Mutating an antibody Fv against a YgdI/YgdR family lipoprotein

A histidine stands at the start of a strand in the target, just after a run of serines, offering a ring that can both pack against a partner and hydrogen bond to it. The target is a YgdI/YgdR family lipoprotein from Verrucomicrobiaceae, possibly one domain of the full protein, and the binder is an antibody Fv. Every structure and effect on binding here is a model's prediction, plausible perhaps, but not measured.

Target sequence: MIQRFCFALAALAMLACTSCSSSHYKITLRDGREFMTASKPEYNSKTGYYKFRALNDKDALIRSDEILMMNEL

Starting Fv: VH: EVQLQESGPSLVKPSQTLSLTCSVTGDSITSGLWSWIRKFPGNKLEYMGYILGLGGTNYHPSLKSRISITRDTSKNQYYLQLNSVTTEDTATYYCARAIKNYWGQGTSVTVSS VL: DIVLTQSPATLSVTPGDSVSLSCRASQSISSVLHWYQQKSHESPRLLIKYASTLQSGIPSRFSGSGSGTDFTLSINSVETEDFGMYFCQQIRSIPFTFGGGTKLEIK

In silico complex, binder last:
């Protein structure tokens, strides 16, 4: 039941995904640092890291437990 | 309805500092990315830089030695300072919220002796 | 810096014509490109975000396509209100840059 809801919500979000096209996020770290991404951060469950393209045109990795919040810009 | 409004002098002498204010209503400047952009005579646009809600900045490399973008969250304003201006800095200056694309009306600045 | 080259510089058309405006990036910017319209004495108005997503409130005669280095803004059946300047902008890499613009004018 709950898993079907999660799949349905994910599918519905993709179907309505005109607002999901943003590539820019603000990441706020627990130490107070703040920066912007050029791609949507993607979580890798095998490593525990978020991967994204930074604004310096290089890929970056941040461990999920260092992140306070991520906000779509 | 987010609104941005530029204010400041329309005439600045060479070698002086250009100072502009962007007043923001309808949302807090602590959320989002707040930009300065200018349009030169001849319709060429330049992205000058931005400030994030907690104060992080990024500047165009050609301006980095003389640009400063700051903010005052209690007034919901952010600012441009451009030092040592020349006639080549004559332009219409815009403040803008990037990504979500809200722009001020623009303010014309002439650098002339 | 990523250079965006827009062509043509000027495009003269009659209302009702369909047109395409080109923006070419000096290196891949994926699809991280916006299109703007600017009419005389107005601020830029976002038309297309992320190469192909039509901004809310923009007429459907506007569309965008492309990825990587080559991008196109298309206007199907130009209206008299569409005349003005058109700019592309990349927001993939700092410094963010604009194209030189295309002027769409009445023939």
């Amino acid at each position: 039941m709950i898993q079907r809801f999660c799949f349905a919500l994910a599918a519905l979000a993709m179907l309505a995904c005109t607002s999901c096209s943003s590539s820019h996020y603000k990441i706020t770290l627990r130490d107070g640092r703040e920066f912007m991404t050029a791609s949507k951060p993607e979580y890798n469950s095998k490593t525990g890291y978020y991967k994204f393209r930074a604004l310096n045109d290089k890929d970056a990795l941040i461990r999920s437990d260092e992140i306070l919040m991520m906000n779509e810009l | 309805e987010v609104q941005l409004q530029e204010s400041g002098p329309s005439l600045v002498k060479p070698s002086q500092t250009l100072s502009l204010t962007c007043s923001v209503t309808g949302d807090s400047i602590t959320s989002g990315l707040w930009s300065w952009i200018r349009k030169f005579p001849g319709n060429k646009l330049e992205y000058m830089g931005y400030i994030l809600g907690l104060g992080g900045t990024n500047y165009h490399p050609s301006l980095k030695s003389r640009i400063s973008i700051t903010r005052d969250t209690s007034k919901n304003q952010y600012y441009l300072q451009l030092n040592s201006v020349t006639t080549e800095d004559t332009a219409t200056y815009y403040c803008a919220r990037a990504i979500k694309n809200y722009w001020g009306q623009g303010t014309s600045v002439t650098v002339s002796s | 810096d990523i250079v965006l080259t827009q062509s043509p510089a000027t495009l003269s058309v009659t209302p009702g014509d369909s047109v395409s405006l080109s923006c070419r990036a000096s290196q891949s910017i994926s699809s991280v490109l916006h299109w703007y319209q600017q009419k005389s004495h107005e601020s830029p108005r976002l038309l297309i975000k992320y190469a192909s997503t039509l901004q809310s409130g923009i007429p459907s005669r506007f569309s965008g396509s492309g990825s990587g280095t080559d991008f196109t803004l298309s206007i199907n059946s130009v209206e008299t209100e569409d005349f003005g300047m058109y700019f592309c902008q990349q927001i993939r890499s700092i410094p963010f840059t604009f194209g030189g613009g295309t002027k769409l004018e009445i023939k």

Numbering runs sequentially along each chain and follows no antibody scheme. Binder residues are marked heavy or light, and the rest belong to the target.

In the starting model the histidine, H24, meets light Y50, light I91 and heavy I99. Heavy CDR-H2 lies against the strand carrying E34, while light CDR-L1 and CDR-L3 reach the region around L55 and D57. Each mutant is built on the reference, the best design so far, and compared with it. The starting Fv is the first reference.

1. Heavy L52N + light F96L ranks far lower than the reference. In the reference, heavy L52 in CDR-H2 packs against target E34 and F35, and light F96 in CDR-L3 rests on L55. The mutant has no reliable docked structure, so its contacts cannot be read. One mutation turns a nonpolar side chain polar and the other shrinks an aromatic ring to a leucine. Either could weaken the packing, and this pair does not separate them.

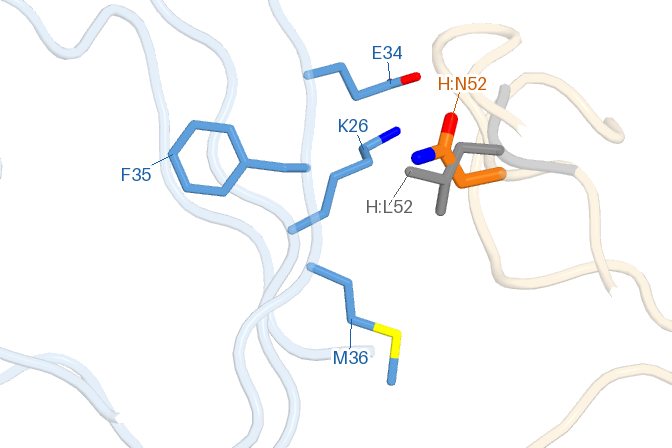
Heavy L52N, with the mutant laid onto the earlier pose, shows the old side chain in gray, the new one in orange and target K26, E34, F35 and M36 in blue. Here and below, any dashes link polar atoms that lie close in one sampled model; the discussion ignores those that don't recur across predictions.

2. With heavy L54S, computed binding goes up. The leucine in CDR-H2 packs on target E34 and hydrogen bonds to it through the backbone, whereas the serine makes a side-chain hydrogen bond to E34. A small hydroxyl plausibly suits a carboxylate better than a hydrocarbon does. Elsewhere, light S93 comes to rest on D57 and heavy L33 loses its packing on M36. This mutant becomes the reference.

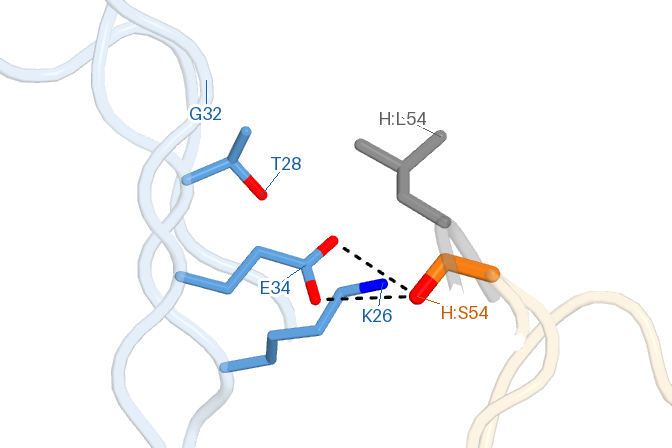
Heavy L54S is shown with target K26, T28, G32 and E34.

3. Light I91M scores far below the reference. The isoleucine in CDR-L3 packs on target H24 and hydrogen bonds to it through the backbone. With methionine, the model cannot place the Fv confidently. A longer, unbranched and more flexible side chain may fit poorly beside the histidine, although there are no new contacts to confirm this.

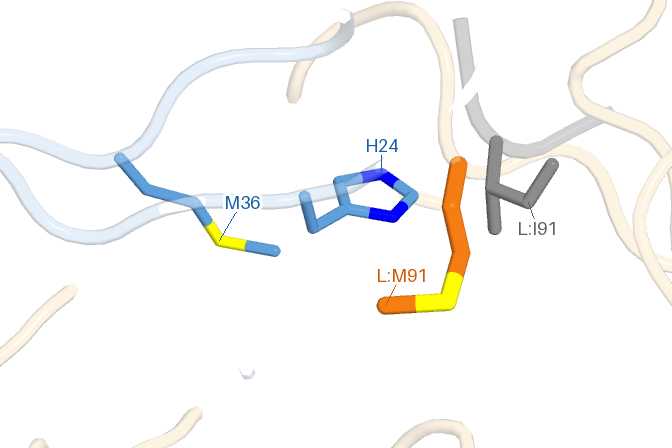
Light I91M is shown beside target H24 and M36.

4. Light Y50L sends computed binding sharply down. This CDR-L2 tyrosine lies along target S22, S23 and H24, and in the starting model it hydrogen bonds to S22, H24 and the backbone of S23. The leucine mutant yields no trustworthy complex. Leucine has neither a flat ring nor a hydroxyl, so it probably cannot replace the packing or the polar contacts on this serine-rich stretch.

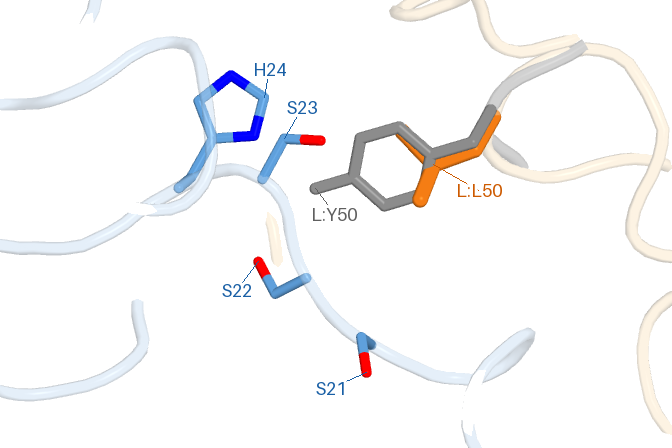
Light Y50L, with the mutant laid onto the earlier pose, is shown against target S21, S22, S23 and H24.

5. Light Q27R ranks higher. In the current reference, the CDR-L1 glutamine only grazes target D57, while the arginine forms a salt bridge with it. The extra reach and the positive charge probably turn a marginal contact into a useful one. The mutation joins heavy L54S in the new reference.

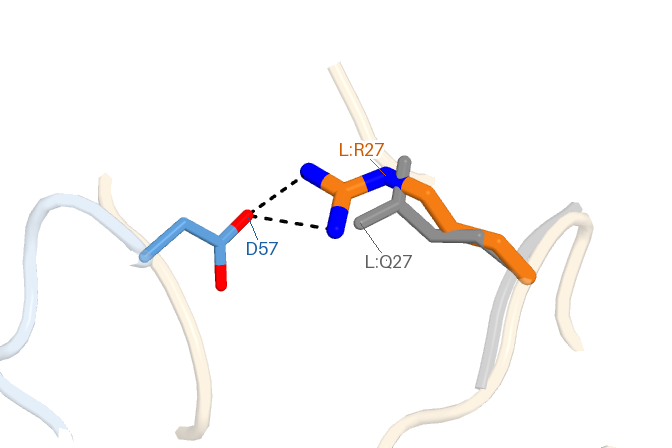
Light Q27R is shown with target D57.

6. For heavy S54R, computed binding drops steeply. The serine's hydrogen bond to target E34 disappears, and the arginine hardly reaches that glutamate despite carrying the opposite charge. Across the interface, light R92 gains a salt bridge with D57 while light S93 loses its hydrogen bond to the same residue. These distant changes suggest that the long side chain disturbs how the Fv sits.

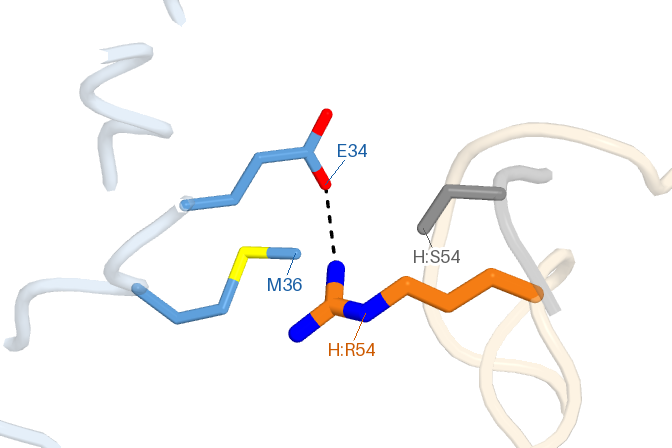
Heavy S54R is shown with target E34 and M36.

7. Heavy S54K scores below the reference. The lysine packs on target E34 and forms a salt bridge with it, in place of the serine's hydrogen bond. The bond from light S93 to D57 is lost again. Pairing charges is evidently not enough here, perhaps because an exposed salt bridge repays little of the cost of ordering a long, flexible side chain.

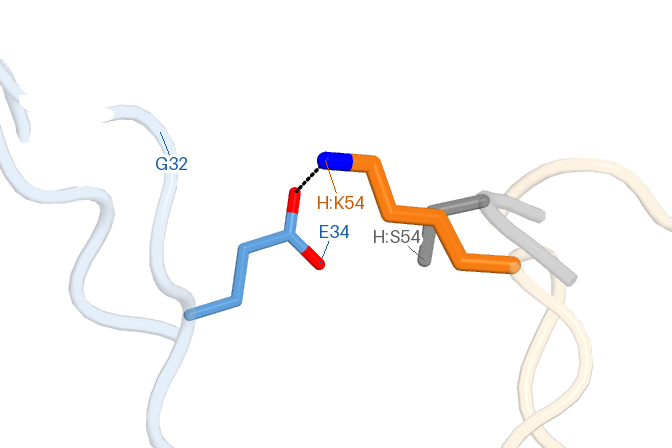
Heavy S54K is shown near target G32 and E34.

8. Heavy I99F leaves computed binding essentially level. Isoleucine and phenylalanine at this CDR-H3 position both pack on target H24 and L73, and the neighboring heavy K100 loses its contact with L73 in the mutant. The spot appears to accept either an aliphatic or an aromatic group, with no net reward for the larger one. The reference keeps isoleucine.

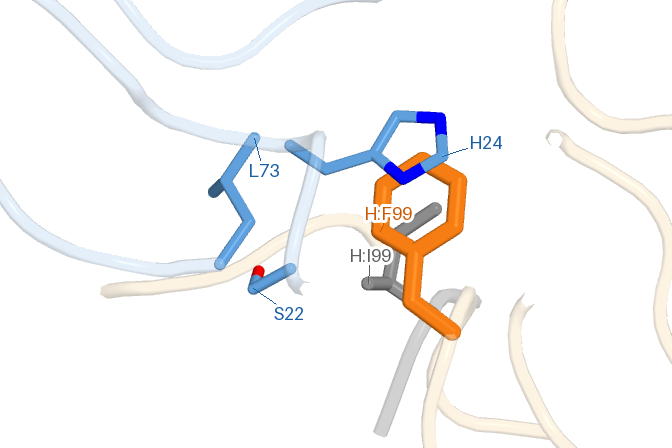
Heavy I99F is shown among target S22, H24 and L73.

9. Heavy G32T + light R92E ranks much lower. In the reference, heavy G32 in CDR-H1 makes only a glancing contact with target L73, and light R92 in CDR-L3 packs on R53 despite their like charges. A glutamate might seem a better partner for R53, but the mutant has no dependable binding mode. It could be repelled by nearby D57, or the threonine could strain a loop that needs glycine. Neither mutation can be blamed alone.

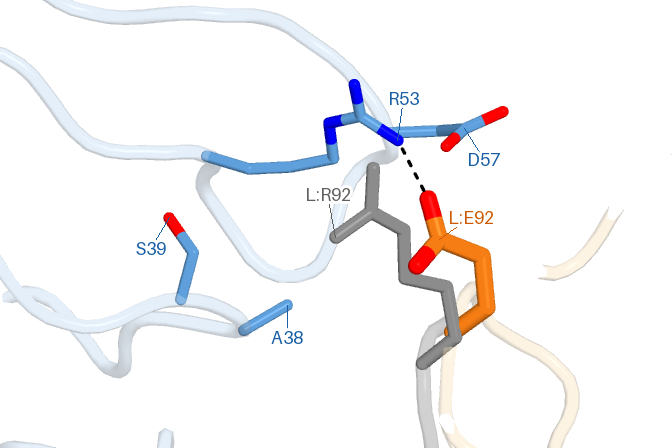
Light R92E is shown with target A38, S39, R53 and D57.

10. Computed binding falls a long way with light I94S. The isoleucine in CDR-L3 holds target L55 by a backbone-to-backbone hydrogen bond and by side-chain packing. Serine preserves the hydrogen bond but gives up the packing, and adjacent light S93 loses its bond to D57. The backbone link alone seems insufficient, with L55 also needing a nonpolar side chain against it.

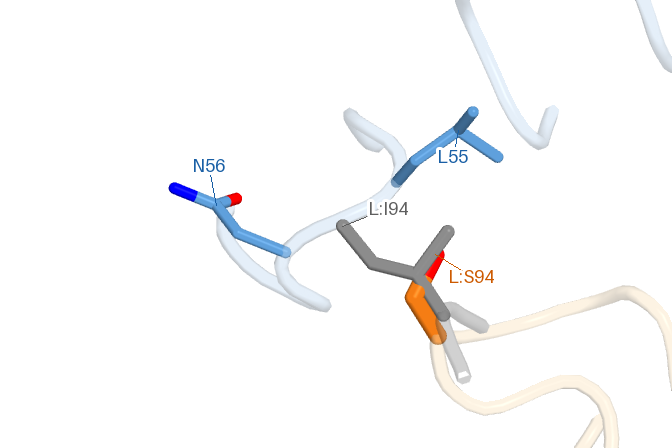
Light I94S is shown beside target L55 and N56.

11. Heavy Y50S + light I94L scores above the reference. Heavy Y50 in CDR-H2 only brushes target L55, and the serine replacing it has no consistent target contact. Light L94 retains the backbone hydrogen bond and the packing on L55. Meanwhile, heavy L52 gains packing on K26 and heavy L33 loses contact with L73. Removing the bulky ring may let the interface settle, or leucine may fit L55 better, but the gain belongs to the pair. Both mutations enter the reference.

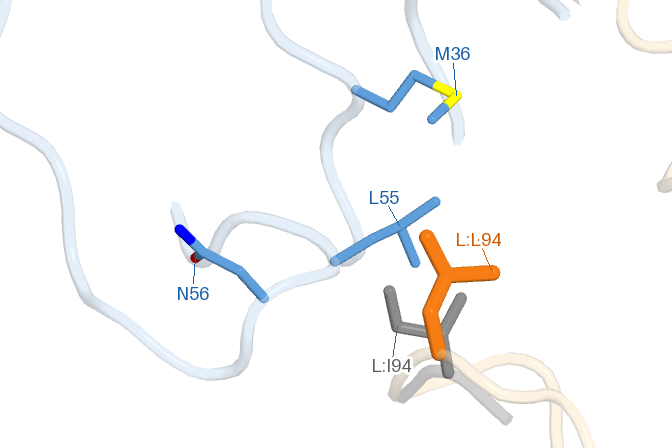
Light I94L is shown with target M36, L55 and N56.

12. Heavy S54R, now on the updated reference, ranks lower. This time the arginine trades the serine's hydrogen bond for a salt bridge with target E34, but it also comes close to the positive charge of K26. Heavy L52 loses its packing on that lysine. The likely lesson is that an acid with a basic neighbor is an awkward partner for a long cationic side chain.

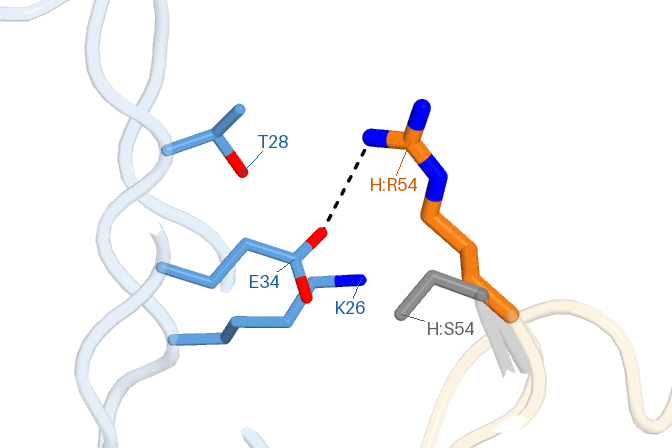
Heavy S54R is shown with target K26, T28 and E34.

13. Heavy I99F + light Y50M takes computed binding far down. In the reference, heavy I99 packs on target H24 and L73, while light Y50 covers S22 through H24 and hydrogen bonds to H24 and the S23 backbone. No convincing complex is predicted for the mutant. Since heavy I99F alone is neutral on an earlier reference, the methionine is the likelier cause. Like leucine, it lacks the tyrosine's ring and hydroxyl.

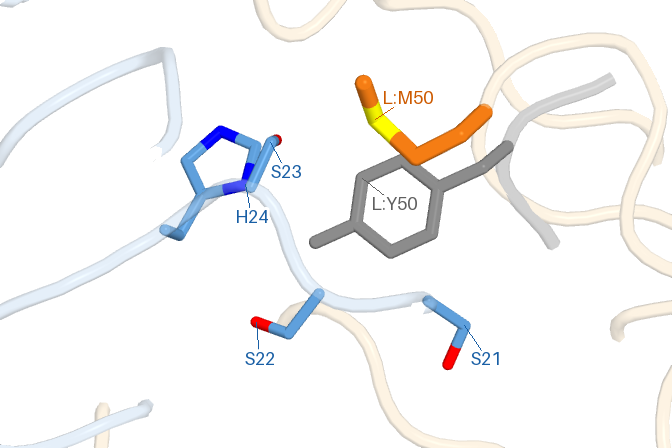
Light Y50M is shown against target S21, S22, S23 and H24.

14. Light Y50L, repeated on the current reference, scores well below it, by a large margin. Here the contacts can be read, and the leucine keeps only a faint touch on target S23. The tyrosine's packing along S22 to H24 and its hydrogen bonds are gone, and heavy L52 also comes off K26. The mutations gathered elsewhere do not make up for the missing tyrosine.

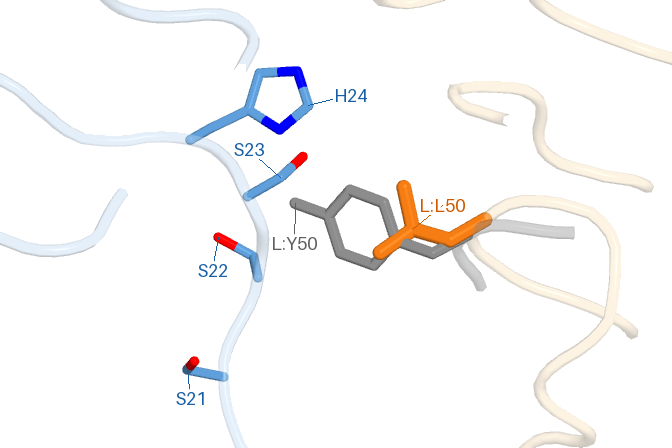
Light Y50L is shown beside target S21, S22, S23 and H24.

15. Light V32Y + light S93R ranks far lower. Light V32 in CDR-L1 scarcely meets target H24 and A38, whereas the tyrosine packs on both and hydrogen bonds to the A38 backbone. In CDR-L3, light R93 replaces the serine's hydrogen bond to D57 with packing and a salt bridge, and light R92 bridges to D57 as well. These gains do not explain the result. One clue is that light Y50 loses its bond to the S23 backbone, so the added bulk may displace a more valuable contact. Which mutation is responsible remains open.

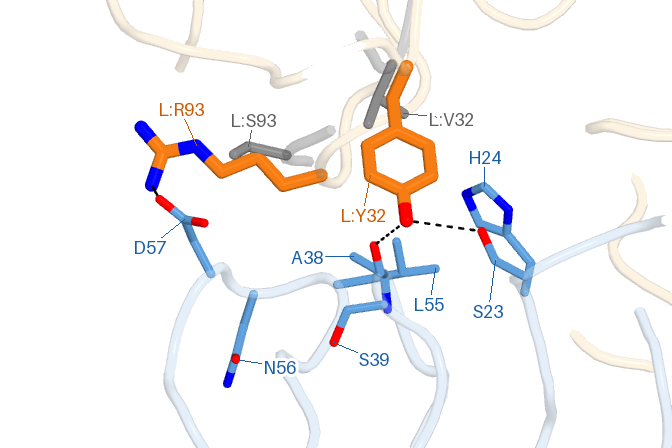
Light V32Y + light S93R, with the old binder laid onto the new pose, is shown with target S23, H24, A38, L55 and D57.

16. Computed binding rises with heavy G56S + light I91L. Heavy G56 in CDR-H2 has no lasting target contact, and the serine just skims E34. Light L91 keeps the backbone hydrogen bond to H24 but no longer packs on the ring. The contacts offer no clear reason for the gain, and it cannot be assigned to either mutation. Leucine is at least tolerated where methionine is not, perhaps because it stays branched and compact. The pair is carried into the reference.

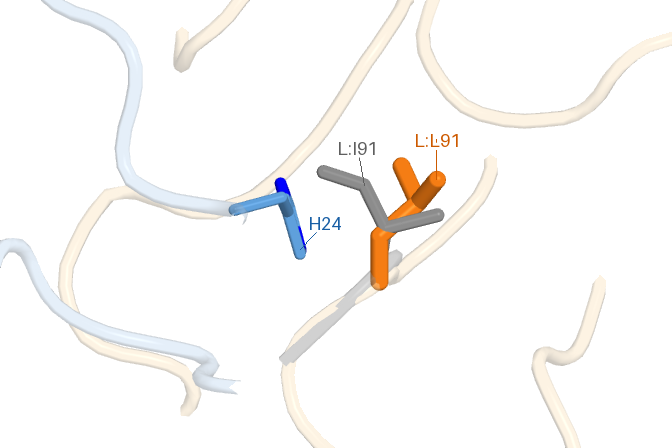
Light I91L is shown next to target H24.

17. Heavy S54Y scores far below the reference. The serine's hydrogen bond to target E34 is lost, and the tyrosine makes only marginal contact with K26 and E34. Although it also has a hydroxyl, the ring probably holds that group too far out. Together with leucine, lysine and arginine, this points to a position suited to a short polar side chain.

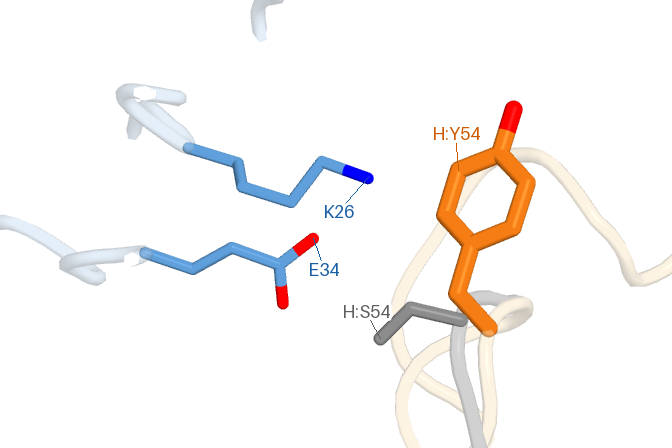
Heavy S54Y is shown near target K26 and E34.

The best design overall is mutant 16, which carries heavy Y50S + L54S + G56S and light Q27R + I91L + I94L. It ranks far higher than the starting Fv in computed binding, and its interface is predicted with confidence.

Final Fv: VH: EVQLQESGPSLVKPSQTLSLTCSVTGDSITSGLWSWIRKFPGNKLEYMGSILGSGSTNYHPSLKSRISITRDTSKNQYYLQLNSVTTEDTATYYCARAIKNYWGQGTSVTVSS VL: DIVLTQSPATLSVTPGDSVSLSCRASRSISSVLHWYQQKSHESPRLLIKYASTLQSGIPSRFSGSGSGTDFTLSINSVETEDFGMYFCQQLRSLPFTFGGGTKLEIK

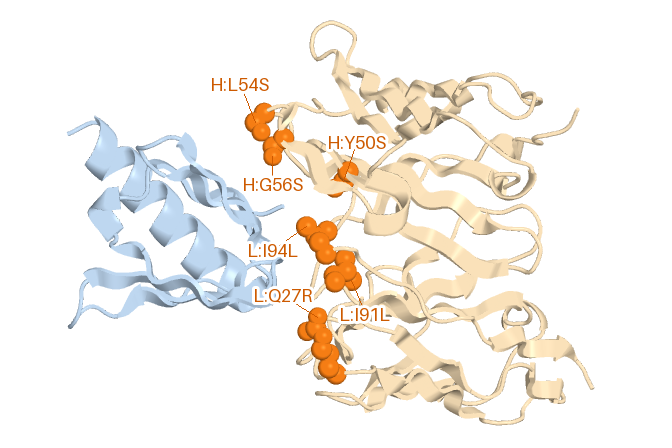
The whole final complex is shown with the target in pale blue, the binder in pale orange and the side chains that differ from the start as orange spheres.

Against this target, the predictions favor a binder built around H24 and the serines before it. Light position 50 needs tyrosine, whose ring and hydroxyl serve that stretch in a way leucine, and probably methionine, cannot. A branched aliphatic residue at light 91 accompanies the backbone bond to H24, and heavy 99 can be isoleucine or phenylalanine against H24 and L73. Target L55 calls for nonpolar cover, with leucine or isoleucine at light 94. Light F96 on L55 and heavy L52 on K26 and M36 are worth keeping, though they are only tested together.

The two acids favor different partners. Target D57 suits arginine at light 27, with serine retained at light 93, while E34 suits a small serine at heavy 54. The predictions argue against long or bulky side chains at heavy 54, methionine at light 91 and a small polar residue at light 94. They also warn against adding salt bridges or bulk at the expense of the contacts already made by light Y50 and light S93.